Side-chain swaps in a minibinder against a 2Fe-2S ferredoxin

The target is a 2Fe-2S ferredoxin from Pleurocapsales.

Target sequence: MNNTVLVCQNLSCQSCGSAQVLKAFQAYSISDTTIVGSGCLGQCGNGPMVLILPQEIWYNKVSPDEVKILVEQHLLKGQPVKSMLYRVKHPNLQ

Starting binder sequence: SIFDEAYRIIYDMAKEHGNYGEEAFNEGEDYLEENGITSPADIERFQEIYVEAIKDVILEEQRKNQ

Backbone model:
């Protein structure tokens, strides 16, 4: 499955460490996965934002330490990390 | 419409050039600004269009690999 990981690089997300989040993702070699910095995803104050496509799974306030969990569970095993989901976009995922 | 063309710009950059990120976003955003589309609601609509276009490219590429 081809996943695309969008890591928001808007200035407000960068002030919260999104550049370090992007670099943490890029340190992994994940087949069939594209990792890119994106423009503003419209969720100011909730950064660093990470969006995984095509499933359209939104994560907010992602720290560099949490990137490993996203890689291992979501990207490698296909299991969204429920505790990290952005509730505004995923209000019913409990 | 102006939003339809912004979608096409982003779609083409992702599909034809492999640009899924900031470069594609900025080209679409620049097109809107050049056409006077700068309200907060329009910016929010554009952000949805960006996500939509990138998702559509990914799904199209998956279908072609079948």
């Amino acid at each position: 499955m081809n996943n695309t990981v969008l890591v928001c690089q808007n200035l407000s997300c960068q002030s919260c460490g999104s550049a370090q989040v992007l670099k943490a993702f890029q340190a992994y070699s994940i087949s069939d996965t594209t990792i890119v910095g994106s423009g503003c995803l419209g969720q100011c104050g909730n950064g660093p934002m990470v969006l995984i496509l095509p499933q359209e799974i939104w994560y907010n306030k992602v720290s560099p330490d949490e990137v490993k969990i996203l890689v291992e569970q979501h990207l490698l095993k296909g299991q969204p990390v429920k505790s990290m989901l952005y509730r505004v976009k995923h209000p019913n995922l409990q | 419409s102006i939003f339809d063309e912004a979608y096409r710009i982003i779609y083409d950059m992702a599909k034809e050039h492999g640009n899924y990120g900031e470069e594609a976003f900025n080209e679409g955003e620049d097109y809107l600004e050049e056409n006077g589309i700068t309200s907060p609601a329009d910016i929010e609509r554009f952000q949805e269009i960006y996500v939509e276009a990138i998702k559509d490219v990914i799904l199209e590429e998956q279908r072609k690999n079948q």

Every structure and every change in binding described here is computed rather than measured.

(1) The first design makes the swap Glu22Lys in helix 2 of the starting binder, which serves as the reference until a design surpasses it. Glu22 lies against target Gln9, Gly37 and Ser38, with a hydrogen bond between its backbone and that of Gly37. Predicted binding is essentially unchanged, and the swap is not kept. Lysine retains the Gly37 bond and the Ser38 contact, and hydrogen-bonds to the backbone of Gln9. The charge reversal is probably tolerated because the main chain supplies the important interaction.

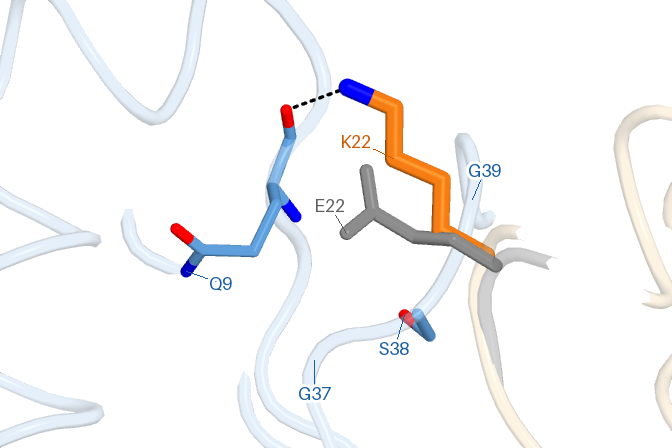
Glu22Lys beside target Gln9, Gly37, Ser38 and Gly39, with the old side chain in gray, the new one in orange and target residues in blue. In every panel, a dashed line is a polar contact in that particular model; the discussion ignores those that don't recur across predictions.

(2) Val51Trp replaces a helix 3 valine that rests on target Leu51. The swap is predicted to impair binding severely and is discarded. The calculation finds no reliable placement for the binder, so new contacts cannot be assigned. The indole ring may be too bulky for the space beside Leu51.

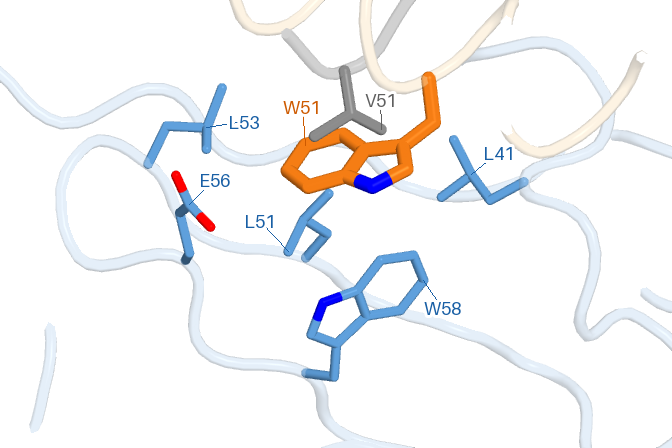
Val51Trp with target Leu41, Leu51, Leu53, Glu56 and Trp58.

(3) This design combines Tyr20Ile in a loop, Phe25Trp in helix 2 and Gln62Arg in helix 3. On the target, Tyr20 grazes Thr4, Leu6 and Val36, Phe25 covers Gly39 and Cys40, and Gln62 hydrogen-bonds to the backbone of Asn2. The result is a poorer predicted binder, and the reference stands. Ile20 meets Val36, Trp25 adds a hydrogen bond to the Cys40 backbone, and Arg62 keeps the Asn2 bond while reaching target Pro54. Binder Glu52, however, now lies near target Glu56. Repulsion between these carboxylates may offset the gains, although no single swap can be blamed.

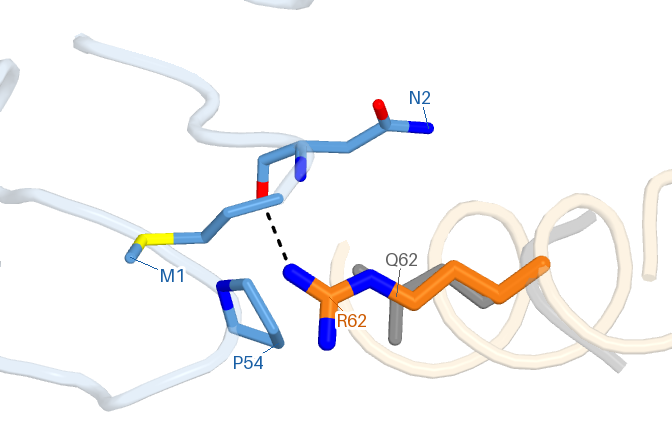
Gln62Arg with target Met1, Asn2 and Pro54.

(4) Gln47Arg, Ile58Asn and Leu59Phe all fall in helix 3. In the reference, Gln47 touches target Cys40 and Leu41, Ile58 touches target Thr4, Leu53 and Pro54, and Leu59 also meets Pro54. The calculation disfavors the combination, which is dropped. Arg47 trades Leu41 for target Gly42, Asn58 hydrogen-bonds to Thr4, and Phe59 finds no lasting partner. Binder Tyr50, Val51 and Ile54 lose their respective contacts with target Leu41, Leu51 and Leu53, though Tyr50 and Val51 gain others. Disturbed nonpolar packing along the helix is a plausible cause.

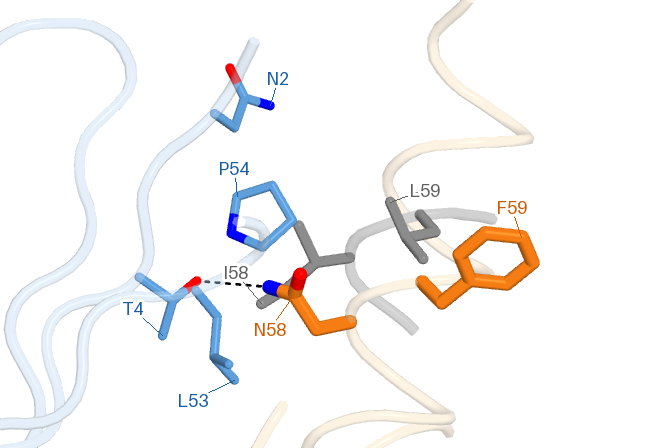
Ile58Asn and Leu59Phe with target Asn2, Thr4, Leu53 and Pro54.

(5) Ile58Thr changes only the isoleucine lying against target Thr4, Leu53 and Pro54. It is predicted to improve binding, and this design becomes the reference. Thr58 hydrogen-bonds to Thr4 and fits against target Asn3, Thr4 and Pro54. Binder Tyr20 also settles onto target Thr34 and Val36, and binder Ile54 reaches Thr4. Threonine is branched like isoleucine but is smaller and carries a hydroxyl, which probably suits this partly polar edge of the site.

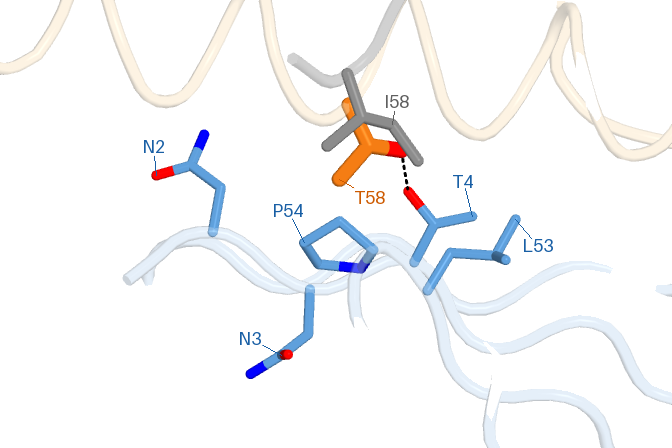
Ile58Thr with target Asn2, Asn3, Thr4, Leu53 and Pro54.

(6) Gly18Ile adds a side chain at a binder loop position with no persistent target contact. The design is a poorer predicted binder and is set aside. Ile18 reaches target Thr4 and Thr34, and binder Ile54 gains target Leu6, but binder Tyr20 leaves target Thr34 and Val36, and binder Glu22 leaves target Gln9. Isoleucine may displace the tyrosine, or the loop may need a backbone conformation that glycine adopts more easily.

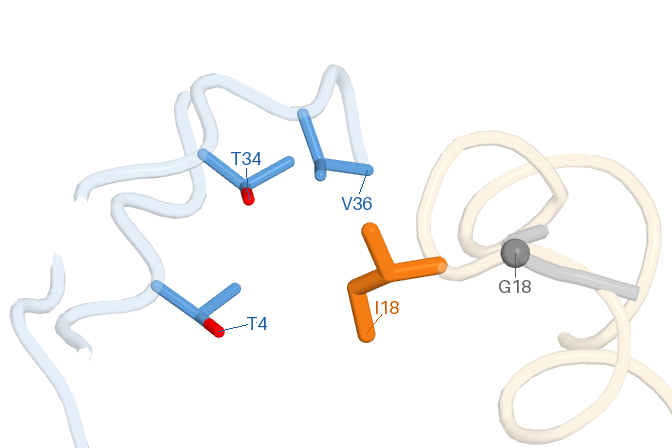
Gly18Ile with target Thr4, Thr34 and Val36.

(7) Glu48Arg, Val51Ile and Gln62Glu are made together in helix 3. Glu48 has no regular partner on the target, Val51 touches target Leu51, and Gln62 now rests on target Asn2. The calculation favors this design, and all three swaps pass into the reference. Ile51 spans target Leu41, Leu51 and Trp58, Glu62 touches target Met1 and Asn2, and Arg48 stays clear of the interface. One extra carbon at position 51 plausibly fills a hydrophobic patch that could not accommodate tryptophan, but its contribution cannot be separated from those of the other swaps.

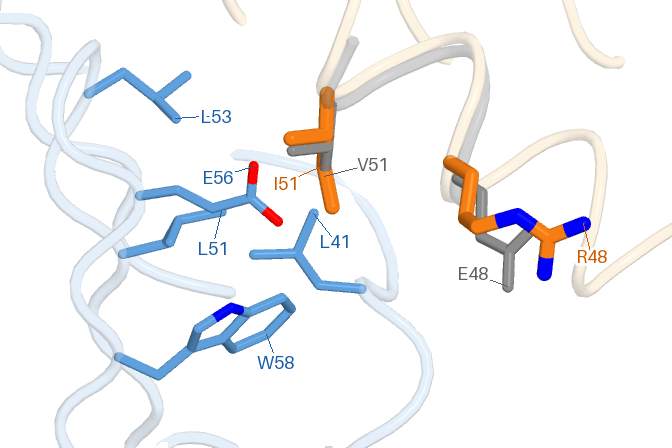
Val51Ile and Glu48Arg with target Leu41, Leu51, Leu53, Glu56 and Trp58.

(8) Glu22Val puts a short, nonpolar side chain where glutamate lies along target Gln9, Gly37 and Ser38. The calculation shows no clear preference, so Glu22 stays. Valine gives up that packing but preserves the backbone hydrogen bond to Gly37. As with lysine, the main chain appears to matter more than the side chain.

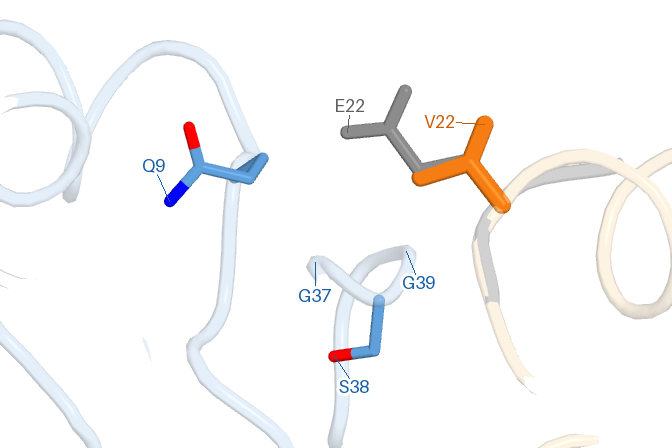
Glu22Val with target Gln9, Gly37, Ser38 and Gly39.

(9) Gly18Ile is applied to the updated reference, in which the glycine still lacks a stable target contact. The swap is predicted to impair binding greatly and is not kept. Ile18 again meets target Thr4 and Thr34, while binder Tyr20 loses target Thr34 and Val36 and binder Glu22 loses target Gln9. The repetition suggests that the existing loop arrangement is worth more than the contacts isoleucine brings.

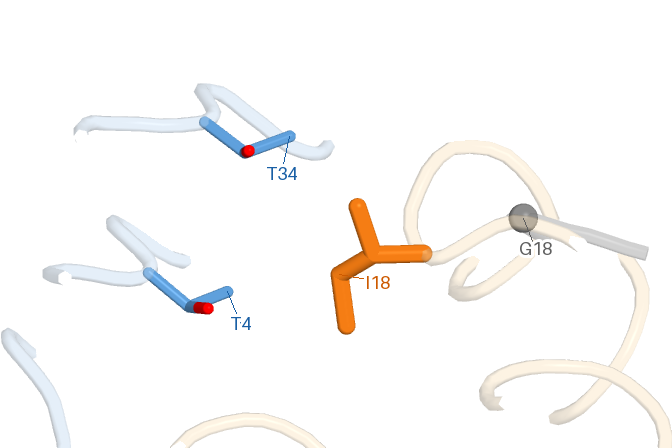
Gly18Ile with target Thr4 and Thr34.

(10) Glu61Arg reverses the charge of a helix 3 residue that only brushes target Asn2. The calculation disfavors the swap, and glutamate is retained. Arg61 forms a hydrogen bond to target Thr34, so the contacts do not explain the result. An exposed hydrogen bond may simply fail to repay the cost of ordering a long, flexible side chain.

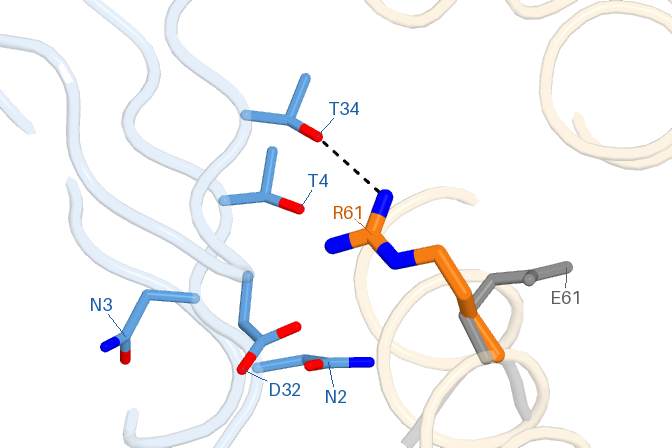
Glu61Arg with target Asn2, Asn3, Thr4, Asp32 and Thr34.

(11) The loop swaps Gly18Ile and Asn19Val accompany Ile49Val in helix 3. None of the original residues consistently touches the target. This design is a much poorer predicted binder and is abandoned. Val19 skims target Thr34 and Val36, Val49 remains out of contact, and Ile18 lies on target Thr4 and Thr34. Binder Tyr20 and Glu22 suffer the same losses as in design 9, so Gly18Ile is probably sufficient to explain the outcome.

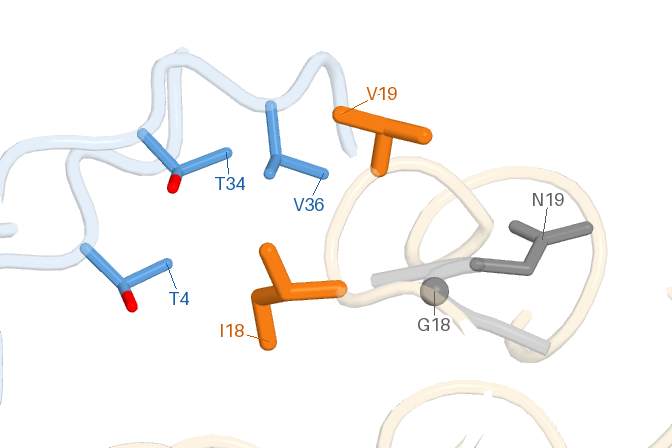
Gly18Ile and Asn19Val with target Thr4, Thr34 and Val36.

(12) Tyr50Thr, Ile51Tyr and Lys55Phe alter the middle of helix 3. Tyr50 contacts target Leu6, Ser38 and Leu41, and Ile51 contacts target Leu41, Leu51 and Trp58. Lys55 runs along target Leu53 and Pro54 and forms a salt bridge with target Glu56. The set is strongly disfavored by the calculation and is dropped. No dependable bound arrangement emerges. Removing the ring at 50, crowding position 51 and eliminating the salt bridge could each contribute.

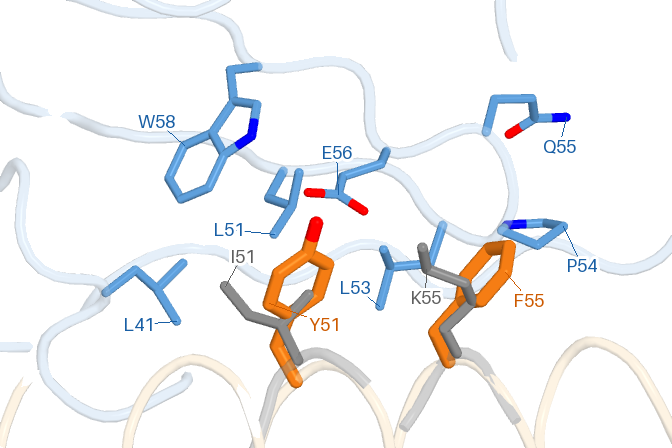
Ile51Tyr and Lys55Phe, laid onto the earlier design's pose, with target Leu41, Leu51, Leu53, Pro54, Glu56 and Trp58.

(13) Glu22Val, Phe25Tyr and Glu34Arg all lie in helix 2. Glu22 adjoins target Gln9, Gly37 and Ser38, Phe25 covers target Gly39 and Cys40, and Glu34 has no settled contact. Predicted binding stays about level, leaving the reference in place. Val22 keeps only the backbone bond to Gly37, Tyr25 preserves the ring packing and hydrogen-bonds to the Cys40 backbone, and Arg34 does not engage the target. The interactions that matter in this helix seem to survive.

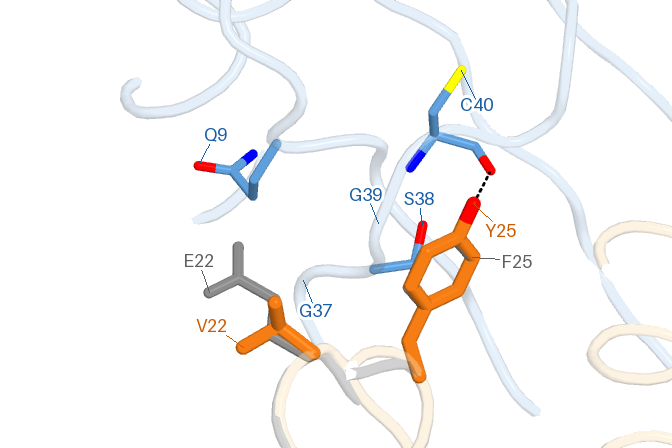
Glu22Val and Phe25Tyr with target Gln9 and Gly37 through Cys40.

(14) This design carries Tyr50Arg, Leu59Met and Glu61Val in helix 3. Tyr50 sits against target Leu6, Ser38 and Leu41, Leu59 meets target Pro54, and Glu61 is in marginal contact with target Asn2. Binding is predicted to be heavily impaired, and none of the swaps is kept. The binder's position on the target becomes uncertain. A charged arginine is likely a poor substitute for an aromatic ring between leucines, although here, as in design 12, Tyr50 is not changed alone.

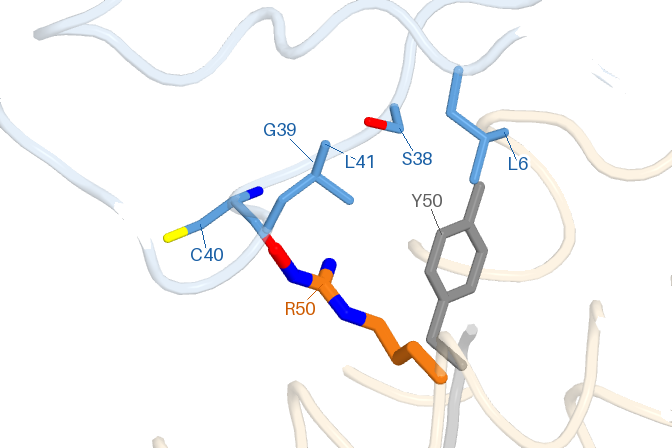
Tyr50Arg with target Leu6 and Ser38 through Leu41.

(15) Phe25Tyr, on its own, adds a hydroxyl to the ring over target Gly39 and Cys40. The design is neither a better nor a poorer predicted binder, and phenylalanine remains. Tyrosine keeps the packing and again hydrogen-bonds to the Cys40 backbone. That bond may do little more than replace bonds to water.

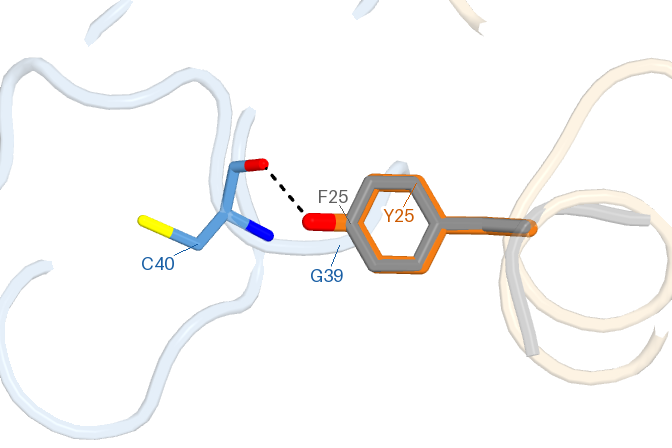
Phe25Tyr with target Gly39 and Cys40.

(16) Phe25Lys in helix 2 joins Gln47Met and Glu62Met in helix 3. Phe25 lies on target Gly39 and Cys40, Gln47 on target Leu41, and Glu62 on target Met1 and Asn2. The calculation disfavors the design by a wide margin, so the reference is unchanged. Lys25 and Met47 keep the same partners, while Met62 loses Met1. Binder Thr58 gains packing against target Thr4, but binder Glu22 and Tyr50 lose target Gln9 and Leu6, respectively. A flexible, charged lysine may cover the target backbone less well than a flat ring, though the methionines could share responsibility.

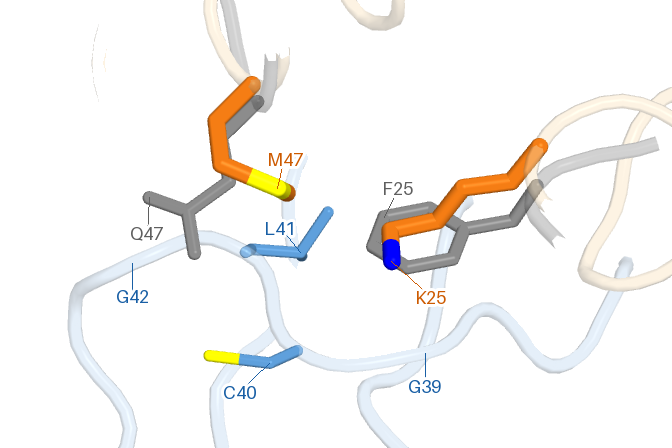
Gln47Met and Phe25Lys with target Gly39, Cys40, Leu41 and Gly42.

(17) Ala6Val enlarges a helix 1 residue that makes no sustained contact with the target. It has little effect on predicted binding and is not adopted. Valine is likewise out of contact, which probably accounts for the neutral result.

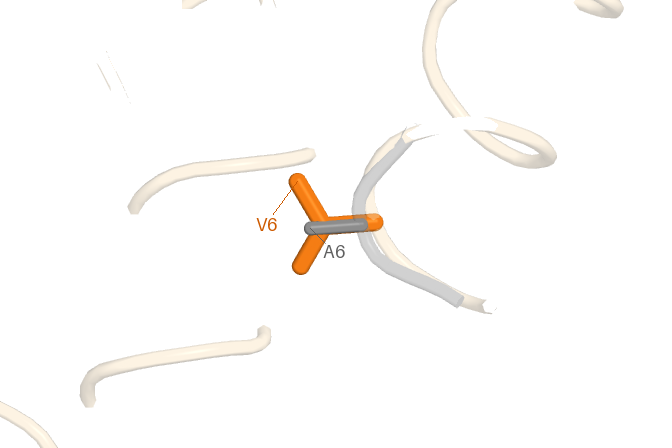
Ala6Val, with no target residue near enough to be drawn.

(18) Thr58Val exchanges a hydroxyl for a methyl group in helix 3, where threonine touches target Asn2, Asn3 and Pro54 and hydrogen-bonds to target Thr4. The swap is predicted to impair binding, and threonine is kept. Valine rests against Thr4 and Pro54 without the hydrogen bond, while binder Tyr20 loses target Thr34 and binder Ile54 loses Thr4. Because valine and threonine have nearly the same shape, the comparison points to the hydroxyl as the useful feature.

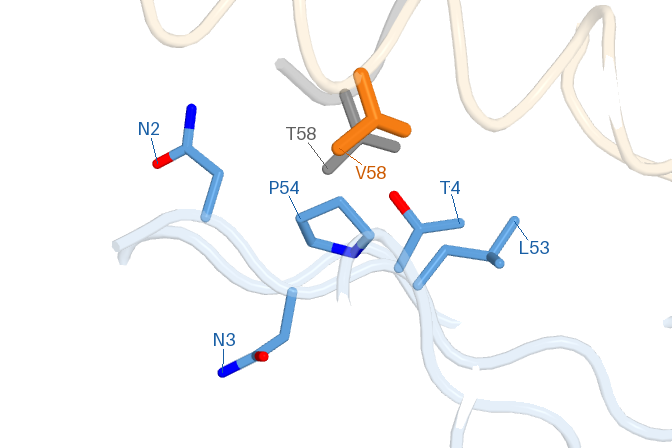
Thr58Val with target Asn2, Asn3, Thr4, Leu53 and Pro54.

The best design overall is design 7, which carries Glu48Arg, Val51Ile, Ile58Thr and Gln62Glu. It is a far better predicted binder than the starting sequence, and its interface is modelled with confidence.

Final binder sequence: SIFDEAYRIIYDMAKEHGNYGEEAFNEGEDYLEENGITSPADIERFQRIYIEAIKDVTLEEERKNQ

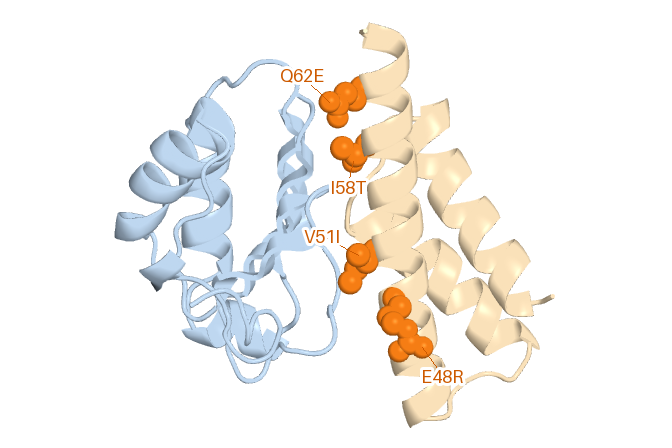
The final complex, with the target in pale blue, the binder in pale orange and the side chains that differ from the start as orange spheres.

Against this ferredoxin, the predictions favor a binder whose helix 3 lays well-fitted nonpolar side chains across the target's strands and neighboring loops. Binder Tyr50 covers target Leu6 and Leu41, a medium aliphatic residue such as isoleucine at binder position 51 meets target Leu41, Leu51 and Trp58, and binder Ile54 and Leu59 rest on target Leu53 and Pro54. Binder Lys55 pairs with target Glu56, although the individual worth of most of these contacts is untested. The clearest single gain comes from threonine at binder position 58, whose small, branched side chain hydrogen-bonds to target Thr4.

Outside helix 3, the favored designs keep an aromatic ring at binder position 25 over target Gly39 and Cys40, where phenylalanine and tyrosine serve about equally. They also keep the backbone bond from binder position 22 to target Gly37, which tolerates acidic, basic and nonpolar side chains, and a loop with Gly18 that leaves Tyr20 on target Thr34 and Val36. The predictions disfavor isoleucine at binder position 18, tryptophan at 51 and arginine at 61, as well as the combinations that remove Tyr50 or the ring at 25. They give little reason to add a contact or hydrogen bond at the rim of the site, especially where it displaces packing already in place.